Scientist: Let's begin with the surface the binder has to cover. The target is the putative ATP-dependent zinc protease domain-containing protein from Archaea, perhaps just one domain of it. The binder is a 69-residue minibinder, and two of its helices, which I'll call helix 1 and helix 2, face the target.
Target sequence: MKPTIIGWREWCRLPELSRNPMLAKIDSGAWSNTIHAEEIEIIEGFPESIVKFRLENEQSWIERPLHRWRKVRPTSGQQVLRPTFLSTIEIAGHDHPRVEIALADRSKMKHRIILGRNFLRIGYIINPNRQCIHTMIRTKNRILISNDE
Starting binder: MTDEEFEEEFVDAMEEFSESYQRVQNFAENTSSPKIKKKLEELLELMQKTMKEMTAILKEFHKEADAKQ

Predicted complex (target, then binder):
Amino acid sequence: MKPTIIGWREWCRLPELSRNPMLAKIDSGAWSNTIHAEEIEIIEGFPESIVKFRLENEQSWIERPLHRWRKVRPTSGQQVLRPTFLSTIEIAGHDHPRVEIALADRSKMKHRIILGRNFLRIGYIINPNRQCIHTMIRTKNRILISNDE
Amino acid sequence: MTDEEFEEEFVDAMEEFSESYQRVQNFAENTSSPKIKKKLEELLELMQKTMKEMTAILKEFHKEADAKQ
Repeated sequence: MKPTIIGWREWCRLPELSRNPMLAKIDSGAWSNTIHAEEIEIIEGFPESIVKFRLENEQSWIERPLHRWRKVRPTSGQQVLRPTFLSTIEIAGHDHPRVEIALADRSKMKHRIILGRNFLRIGYIINPNRQCIHTMIRTKNRILISNDE
Repeated sequence: MTDEEFEEEFVDAMEEFSESYQRVQNFAENTSSPKIKKKLEELLELMQKTMKEMTAILKEFHKEADAKQ
């Protein structure tokens, strides 16, 4: 399959999490994919624990199976443990199921979603001189960004 | 303003507009007034058209920037 060229920011959708598209920063300097969330809570249980959180400007609570804990090293600090979950990402006209996404408490991050090398290595090349090369056109009652289809 | 500054600022504006769209969706879902709800839904349709225009502007900007290459 030919690699898909994307800009250093692209609109994406995570249909299990929100009906609205979100602007993702494409960051080859990061390994992990990260989403900015509020009020992150772990509900321990059997056979699996649940991560519960809310996206900024969204009223609904989201519950996902906890996939694992990952150590992440922010540029300026000590390693932190972040919970992860699996989700579908729709970006650049492609659907990617079961993408591992780490949850971070947002307070100082500009971008809600960062897509790192773990995602990009599946078939993407970054054009750092462009943004939002792939756009989606909203349908009634949902925002869908589509490429010329 | 440079082409790079324009693109970044314009995309930032698109994101801010998308966030405002989400807030209007919340108002429409939470109002108990059918009249206000209908007007908010009409506003959402106008905001969708605005997003399409912003997208078209960015596509035209990219087309012009590519022609300079």

Colleague: That surface mixes strands and loops. Target residues Trp11, Leu23, Met136, Ile137 and Ile143 offer nonpolar patches, while Arg9, Arg19, Lys110, Arg130 and Arg138 make much of the rest positively charged. Asp148 is a lone acid near one edge. Bear in mind that every structure and every outcome we discuss is computed; nothing here has been measured.

Scientist: What is the expected binding outcome of E7I/E8Q/K52L? The first two sit early in helix 1, the third in helix 2.

Colleague: Probably much diminished binding. In the starting design, Glu7 lies against target Arg130 and Gln131 and hydrogen-bonds to the backbone of Gln131. Glu8 covers Trp8, and Lys52 rests on Ile137. The model finds no trustworthy placement for this candidate, so its new contacts can't be read. Losing Glu7's negative charge beside Arg130 may contribute, but the three substitutions aren't separated. The starting design stays the best so far.

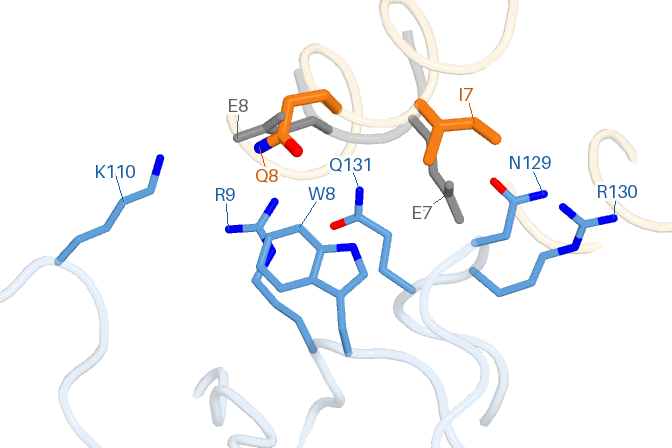
Close-up of E7I and E8Q near target residues Arg9, Arg130 and Gln131, with the old side chains gray, the new ones orange and the target's residues blue. These views use one predicted model apiece and draw its polar contacts as dashes; only those that persist from model to model count as bonds in the text.

Scientist: Could you give me your verdict on E15L/Q22N/E29D, all in helix 1: a help, a hindrance, or neither for predicted binding?

Colleague: A help, by the prediction. Glu15 lies against target Trp11 and Leu23; Leu15 keeps Leu23, and a nonpolar side chain probably suits that neighbor better than a charged one. Asn22 still touches Asn20 and adds a hydrogen bond to Arg138. Asp29 keeps the salt bridge to Arg19. The credit is shared, and all three carry forward in the new best design so far.

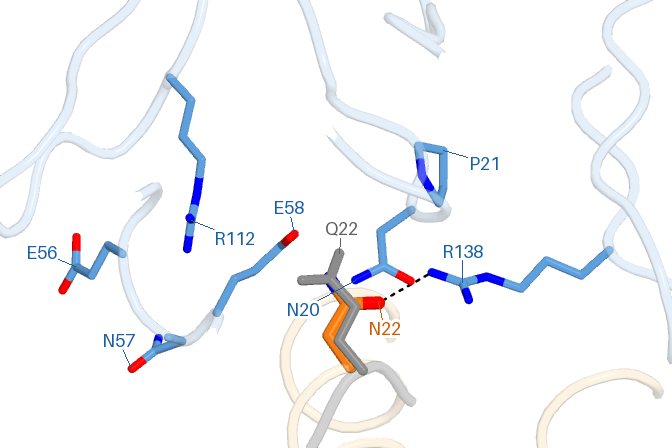
Close-up of Q22N near target residues Asn20, Asn57 and Arg138.

Scientist: Does E7D/V11W/S18K, again in helix 1, give this binder better predicted affinity than the best design so far has?

Colleague: No, far poorer predicted affinity. Val11 had been nestled against target Arg9, Gln131 and Cys132, and Ser18 against Trp11 with a hydrogen bond to Arg138. No reliable pose emerges for the candidate. One plausible problem is Lys18, which would bring positive charge towards Arg138, though any of the three could be at fault. None is kept.

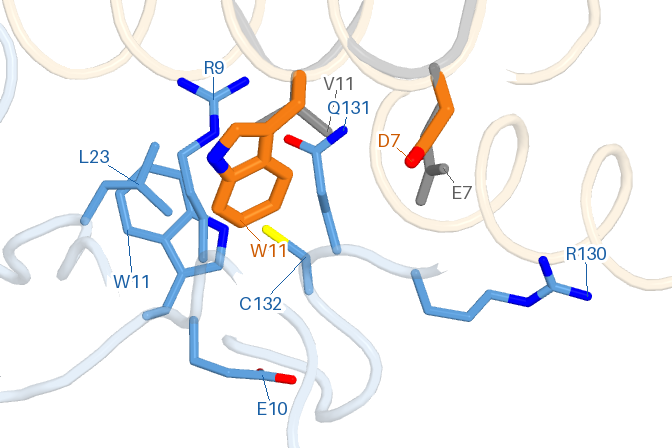
Close-up of E7D and V11W, laid onto the earlier design's pose, near target residues Arg9, Leu23, Arg130 and Gln131.

Scientist: Could you check whether E7D/D12E/Y21H gives the target a stronger predicted partner than the best design so far? These are helix 1 positions too.

Colleague: No, a much weaker one is predicted. Asp12 had bridged target Arg9 and Lys110, and Tyr21 had covered Arg138. Again the model can't place the binder with confidence. Asp7 and Glu12 both keep their negative charge, so charge alone doesn't account for the drop, and the contacts don't tell us what does. The best design so far is unchanged.

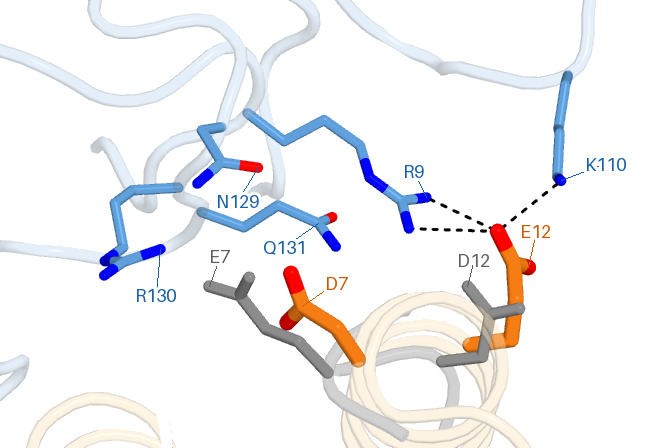
Close-up of E7D and D12E near target residues Arg9, Lys110, Arg130 and Gln131.

Scientist: What is the expected binding outcome of D12N/N26E/E45Q, with two changes in helix 1 and one in helix 2?

Colleague: Probably diminished binding. Asn12 keeps a hydrogen bond to target Arg9 but loses the salt bridges to Arg9 and Lys110, which is a likely cost of giving up the negative charge. Glu26 loses Asn26's hydrogen bond to the backbone of Asn57. Position 45 had little contact to lose. The trio isn't adopted.

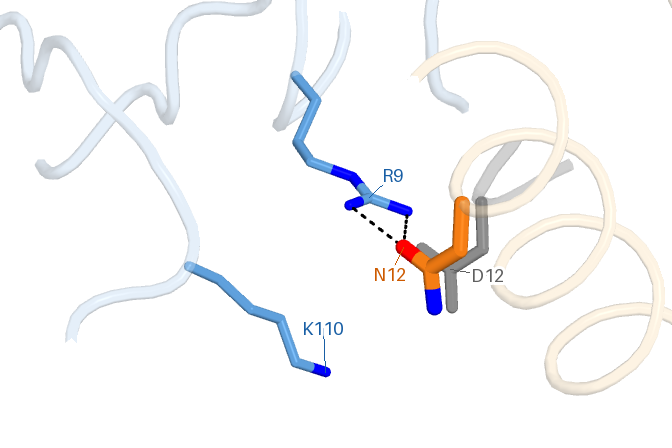
Close-up of D12N near target residues Arg9 and Lys110.

Scientist: And S18M/Y21I/Q48M, with the last in helix 2: a help, a hindrance, or neither for predicted binding?

Colleague: Neither, really, in the prediction. Met18 spreads over target Trp11, Asn20 and Pro21 but gives up the hydrogen bond to Arg138. Ile21 lets go of Arg138, and Met48 loses its hydrogen bond to the backbone of Thr139. Nonpolar gains and polar losses may roughly cancel. The candidate is set aside.

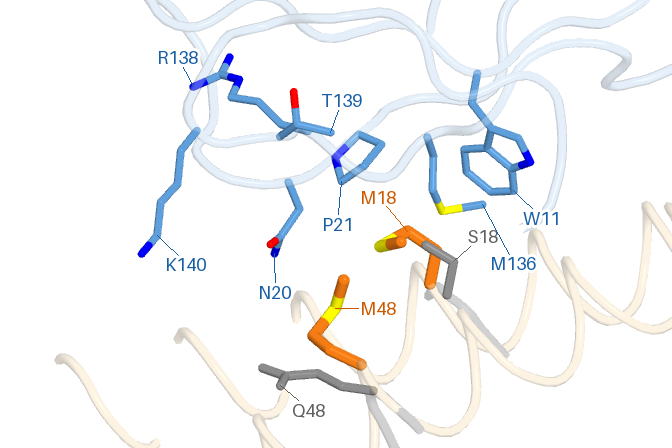
Close-up of S18M and Q48M near target residues Trp11, Pro21, Arg138 and Thr139.

Scientist: S18M comes back in S18M/N22S/K68R, where position 68 lies near the end of the binder. Does this give better predicted affinity than the best design so far?

Colleague: Yes, better predicted affinity. Met18 now reaches target Trp11, Asn20, Pro21 and Met136, a mostly nonpolar setting that probably suits it. Ser22 only grazes the target and loses the hydrogen bond to Arg138, while position 68 has no steady contact before or after. Binder Met14 and Leu15 also come to rest on Trp11. The substitutions aren't isolated, but all three carry forward.

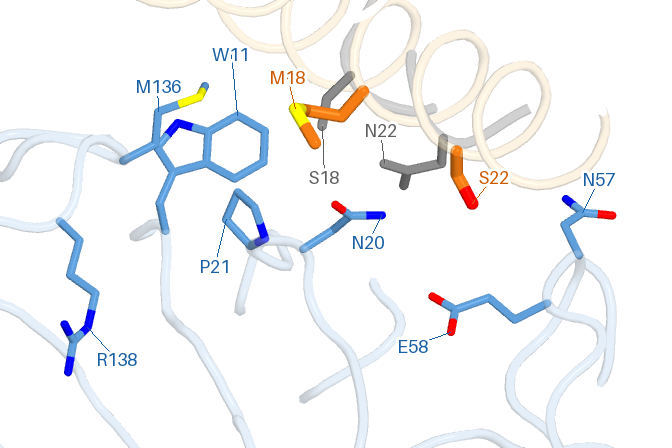
Close-up of S18M and N22S near target residues Trp11, Asn20, Pro21 and Met136.

Scientist: Next is A13L/M51F/T55N, one change in helix 1 and two in helix 2. Is it a stronger predicted partner than the best design so far?

Colleague: No, an equivalent one is predicted. Phe51 trades target Met136 for Trp11, a natural aromatic pairing, but Met14 loses its own contact with Trp11. Asn55 has only a light touch on Thr135, which Thr55 had covered, and position 13 contacts nothing steadily. One contact may simply be replacing another. None is carried forward.

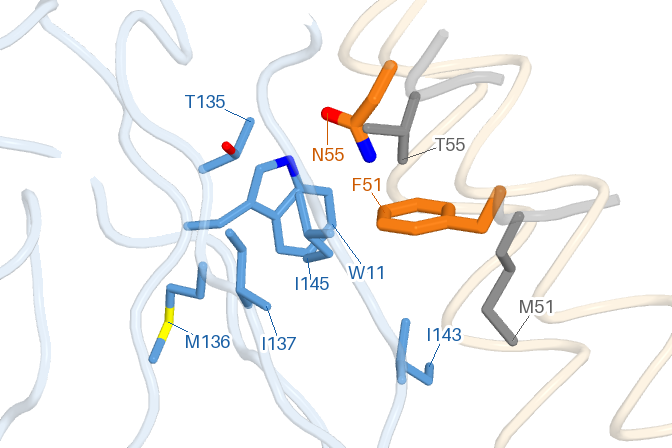
Close-up of M51F and T55N near target residues Trp11, Thr135 and Met136.

Scientist: What is the expected binding outcome of E8K/Q25S/N26S in helix 1?

Colleague: Probably much diminished binding. Lys8 sits close to target Lys110, where like charges probably repel. Ser25 loses Gln25's contact with Arg19 and its hydrogen bond to Asn20, and Ser26 loses the hydrogen bond to the backbone of Asn57. All three changes look costly, so the blame can't be divided. The best design so far stands.

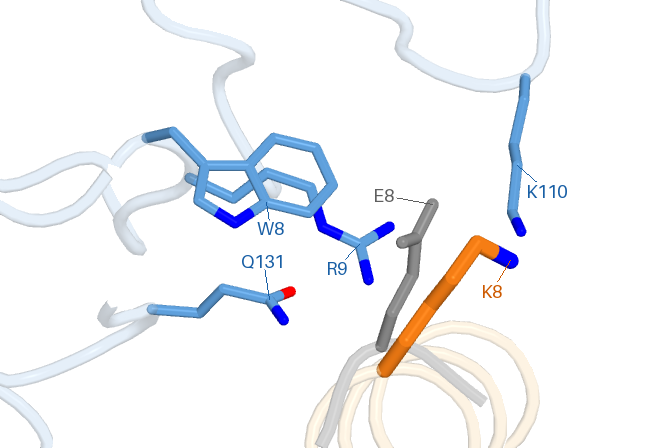
Close-up of E8K near target residues Trp8, Arg9 and Lys110.

Scientist: Your verdict on V11L/Q25H, also in helix 1: a help, a hindrance, or neither for predicted binding?

Colleague: A large hindrance, by the prediction. Val11 had touched target Arg9, Leu23, Gln131 and Cys132, and Gln25 had held Arg19 and Asn20. The candidate gets no dependable pose. Leucine is as nonpolar as valine, so polarity doesn't explain a problem at position 11, and the contacts offer no other answer. Both substitutions are dropped.

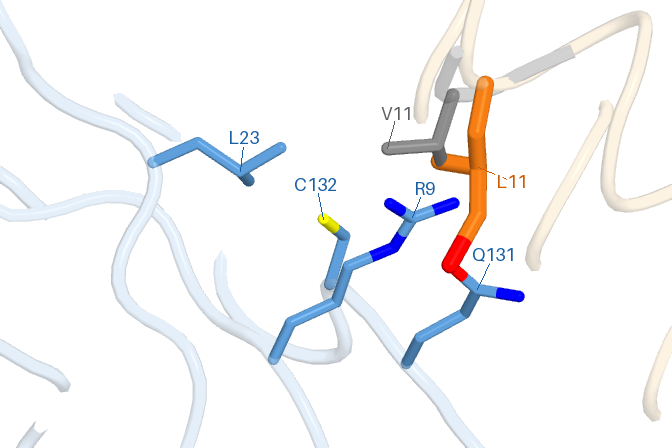
Close-up of V11L near target residues Arg9, Leu23, Gln131 and Cys132.

Scientist: Does Q25F/N26Q/D66N, with Asp66 near the end of helix 2, give better predicted affinity than the best design so far?

Colleague: No, far poorer predicted affinity, and once more no believable pose. Asp66 had formed a salt bridge with target Arg130, which a neutral asparagine can't do. That may be part of the loss, but positions 25 and 26 change too, so the cause stays open. Nothing is retained.

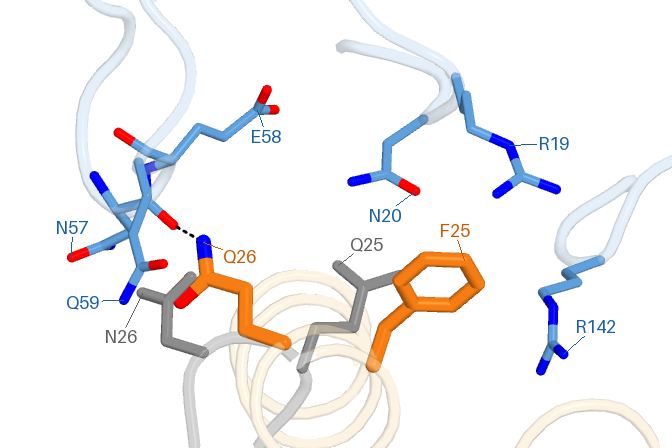
Close-up of Q25F and N26Q near target residues Arg19, Asn20, Asn57 and Gln59.

Scientist: Could you check whether E8T/M51F, one change in each helix, makes a stronger predicted partner than the best design so far?

Colleague: No, an equivalent one is predicted. Thr8 gains a hydrogen bond to target Gln131 but loses Glu8's cover of Trp8 and the backbone hydrogen bond to Arg9. Phe51 again moves from Met136 to Trp11. Gains and losses probably offset each other. Neither substitution is taken up.

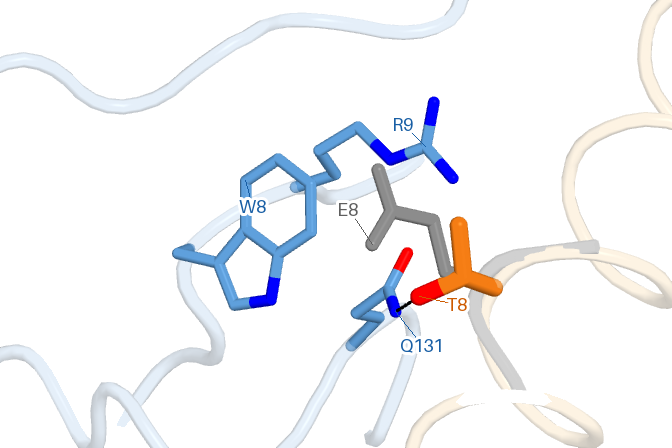
Close-up of E8T, tested with M51F, near target residues Trp8, Arg9 and Gln131.

Scientist: Now E8T is paired with K52L in helix 2. What is the expected binding outcome of E8T/K52L?

Colleague: Probably improved binding. Here Thr8 hydrogen-bonds to target Gln131 while its backbone keeps the hydrogen bond to Arg9. Leu52 covers Met136, Ile137 and Arg138, where Lys52 had touched only Ile137; a nonpolar side chain probably suits Met136 and Ile137 better. Binder Glu45 also gains a salt bridge with Arg138. The pair isn't split, so the credit is shared, and both carry forward.

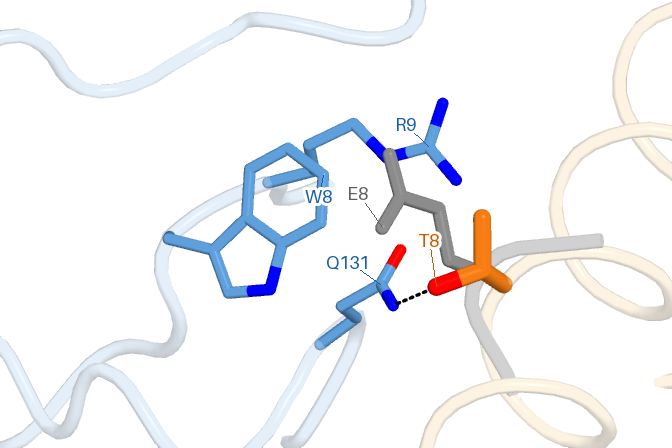
Close-up of E8T, tested with K52L, near target residues Trp8, Arg9 and Gln131.

Scientist: V11S/S22H, both in helix 1: a help, a hindrance, or neither for predicted binding?

Colleague: A large hindrance, by the prediction. Ser11 hydrogen-bonds to target Gln131 but loses Arg9, Leu23 and Cys132. A small polar side chain is probably a poor substitute for valine beside Leu23. Position 22 barely changes, with light contact at Asn20 either way. The best design so far remains in place.

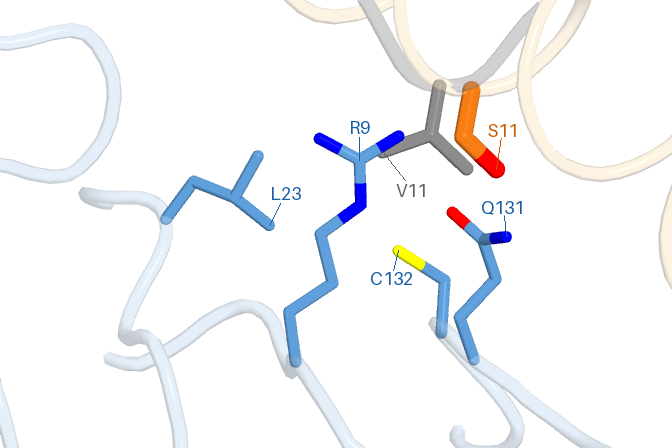
Close-up of V11S near target residues Arg9, Leu23, Gln131 and Cys132.

Scientist: Does N30Q/K59R/H62Y, the first in helix 1 and the others in helix 2, give better predicted affinity than the best design so far?

Colleague: No, far poorer predicted affinity. Arg59 keeps the positive charge but not Lys59's salt bridge to target Asp148, a likely loss. Gln30 gives up a hydrogen bond to Gln59. Tyr62 keeps His62's contacts and adds Ile133, so it shows no obvious fault. The trio is rejected as a group.

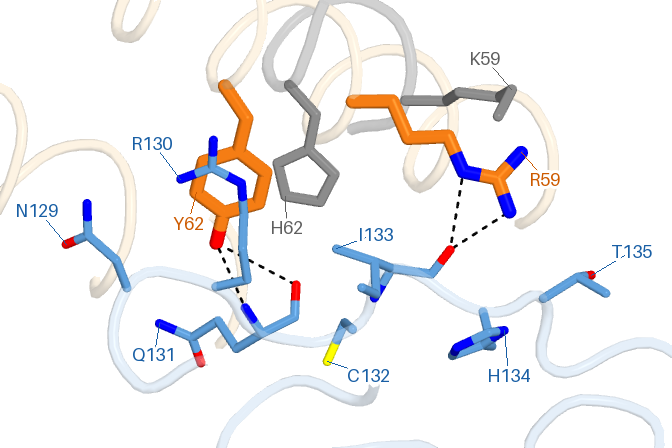
Close-up of K59R and H62Y near target residues Arg130, Gln131 and Ile133.

Scientist: Is V11A/Q25E, in helix 1, a stronger predicted partner than the best design so far?

Colleague: No, a much weaker one is predicted, with no pose to rely on. Alanine is smaller than valine and may cover less of target Leu23. Glu25 would put a negative charge near Arg19, which sounds favorable, yet the pair still fares badly. Neither is kept.

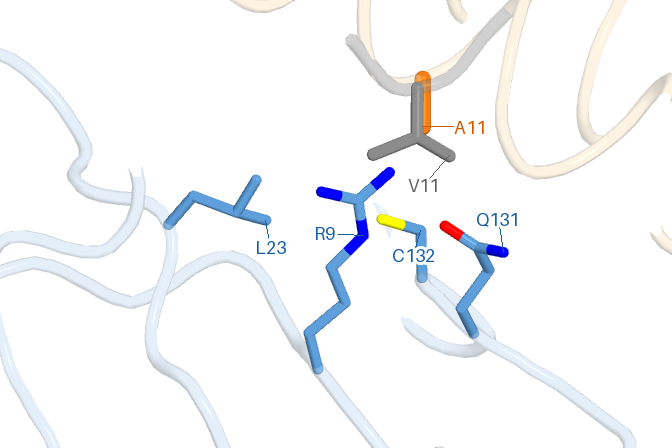
Close-up of V11A near target residues Arg9, Leu23, Gln131 and Cys132.

Scientist: What is the expected binding outcome of M14K/T55S/A65V, one change in helix 1 and two in helix 2?

Colleague: Probably much diminished binding. Lys14 still lies on target Trp11, but a charged side chain may suit that spot less well than methionine. Ser55 only grazes Thr135, while Val65 gains contact with Arg130. Elsewhere, Thr8's backbone loses its hydrogen bond to Arg9, and Glu45 its salt bridge to Arg138. The three effects can't be separated, and none is adopted.

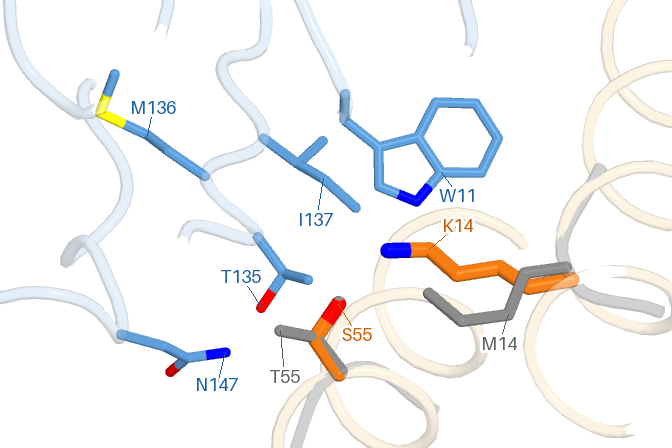
Close-up of M14K and T55S near target residues Trp11, Thr135 and Met136.

Scientist: So which design finishes as the overall best?

Colleague: The E8T/K52L candidate, which also carries E15L, S18M, Q22S, E29D and K68R. It is predicted to be far better than the starting design, and its modelled interface is confident.
Final binder: MTDEEFETEFVDAMLEFMESYSRVQNFADNTSSPKIKKKLEELLELMQKTMLEMTAILKEFHKEADARQ

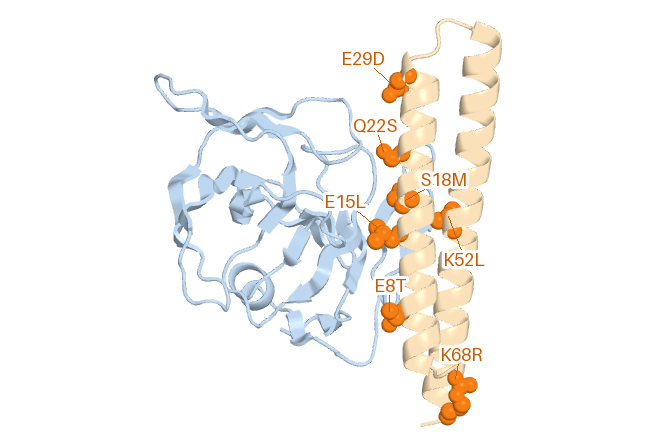
The whole final complex, with the target pale blue, the binder pale orange and the side chains that differ from the start shown as orange spheres.

Scientist: What does this target want from a binder, then?

Colleague: The predictions favor acids facing its positive charges: Glu7 and Asp66 at target Arg130, Asp12 at Arg9 and Lys110, and Asp29 at Arg19. At position 7, even aspartate appears only in candidates that fare far worse. They also favor nonpolar side chains over the nonpolar patches: Met14, Leu15 and Met18 around Trp11, and Leu52 on Met136 and Ile137. Leu52 needs the right company, though, since K52L also appears in a failing trio.

Val11 looks like a position to leave alone, as tryptophan, leucine, serine and alanine all come with large predicted losses. Gln25 and Asn26, which hold Arg19, Asn20 and Asn57, are also best kept, and so is Lys59 opposite Asp148. Threonine is tolerated at position 8. Avoid placing lysine near Lys110 or Arg138. Most of these substitutions were tried in groups, so treat each lesson as a lead rather than a proven cause.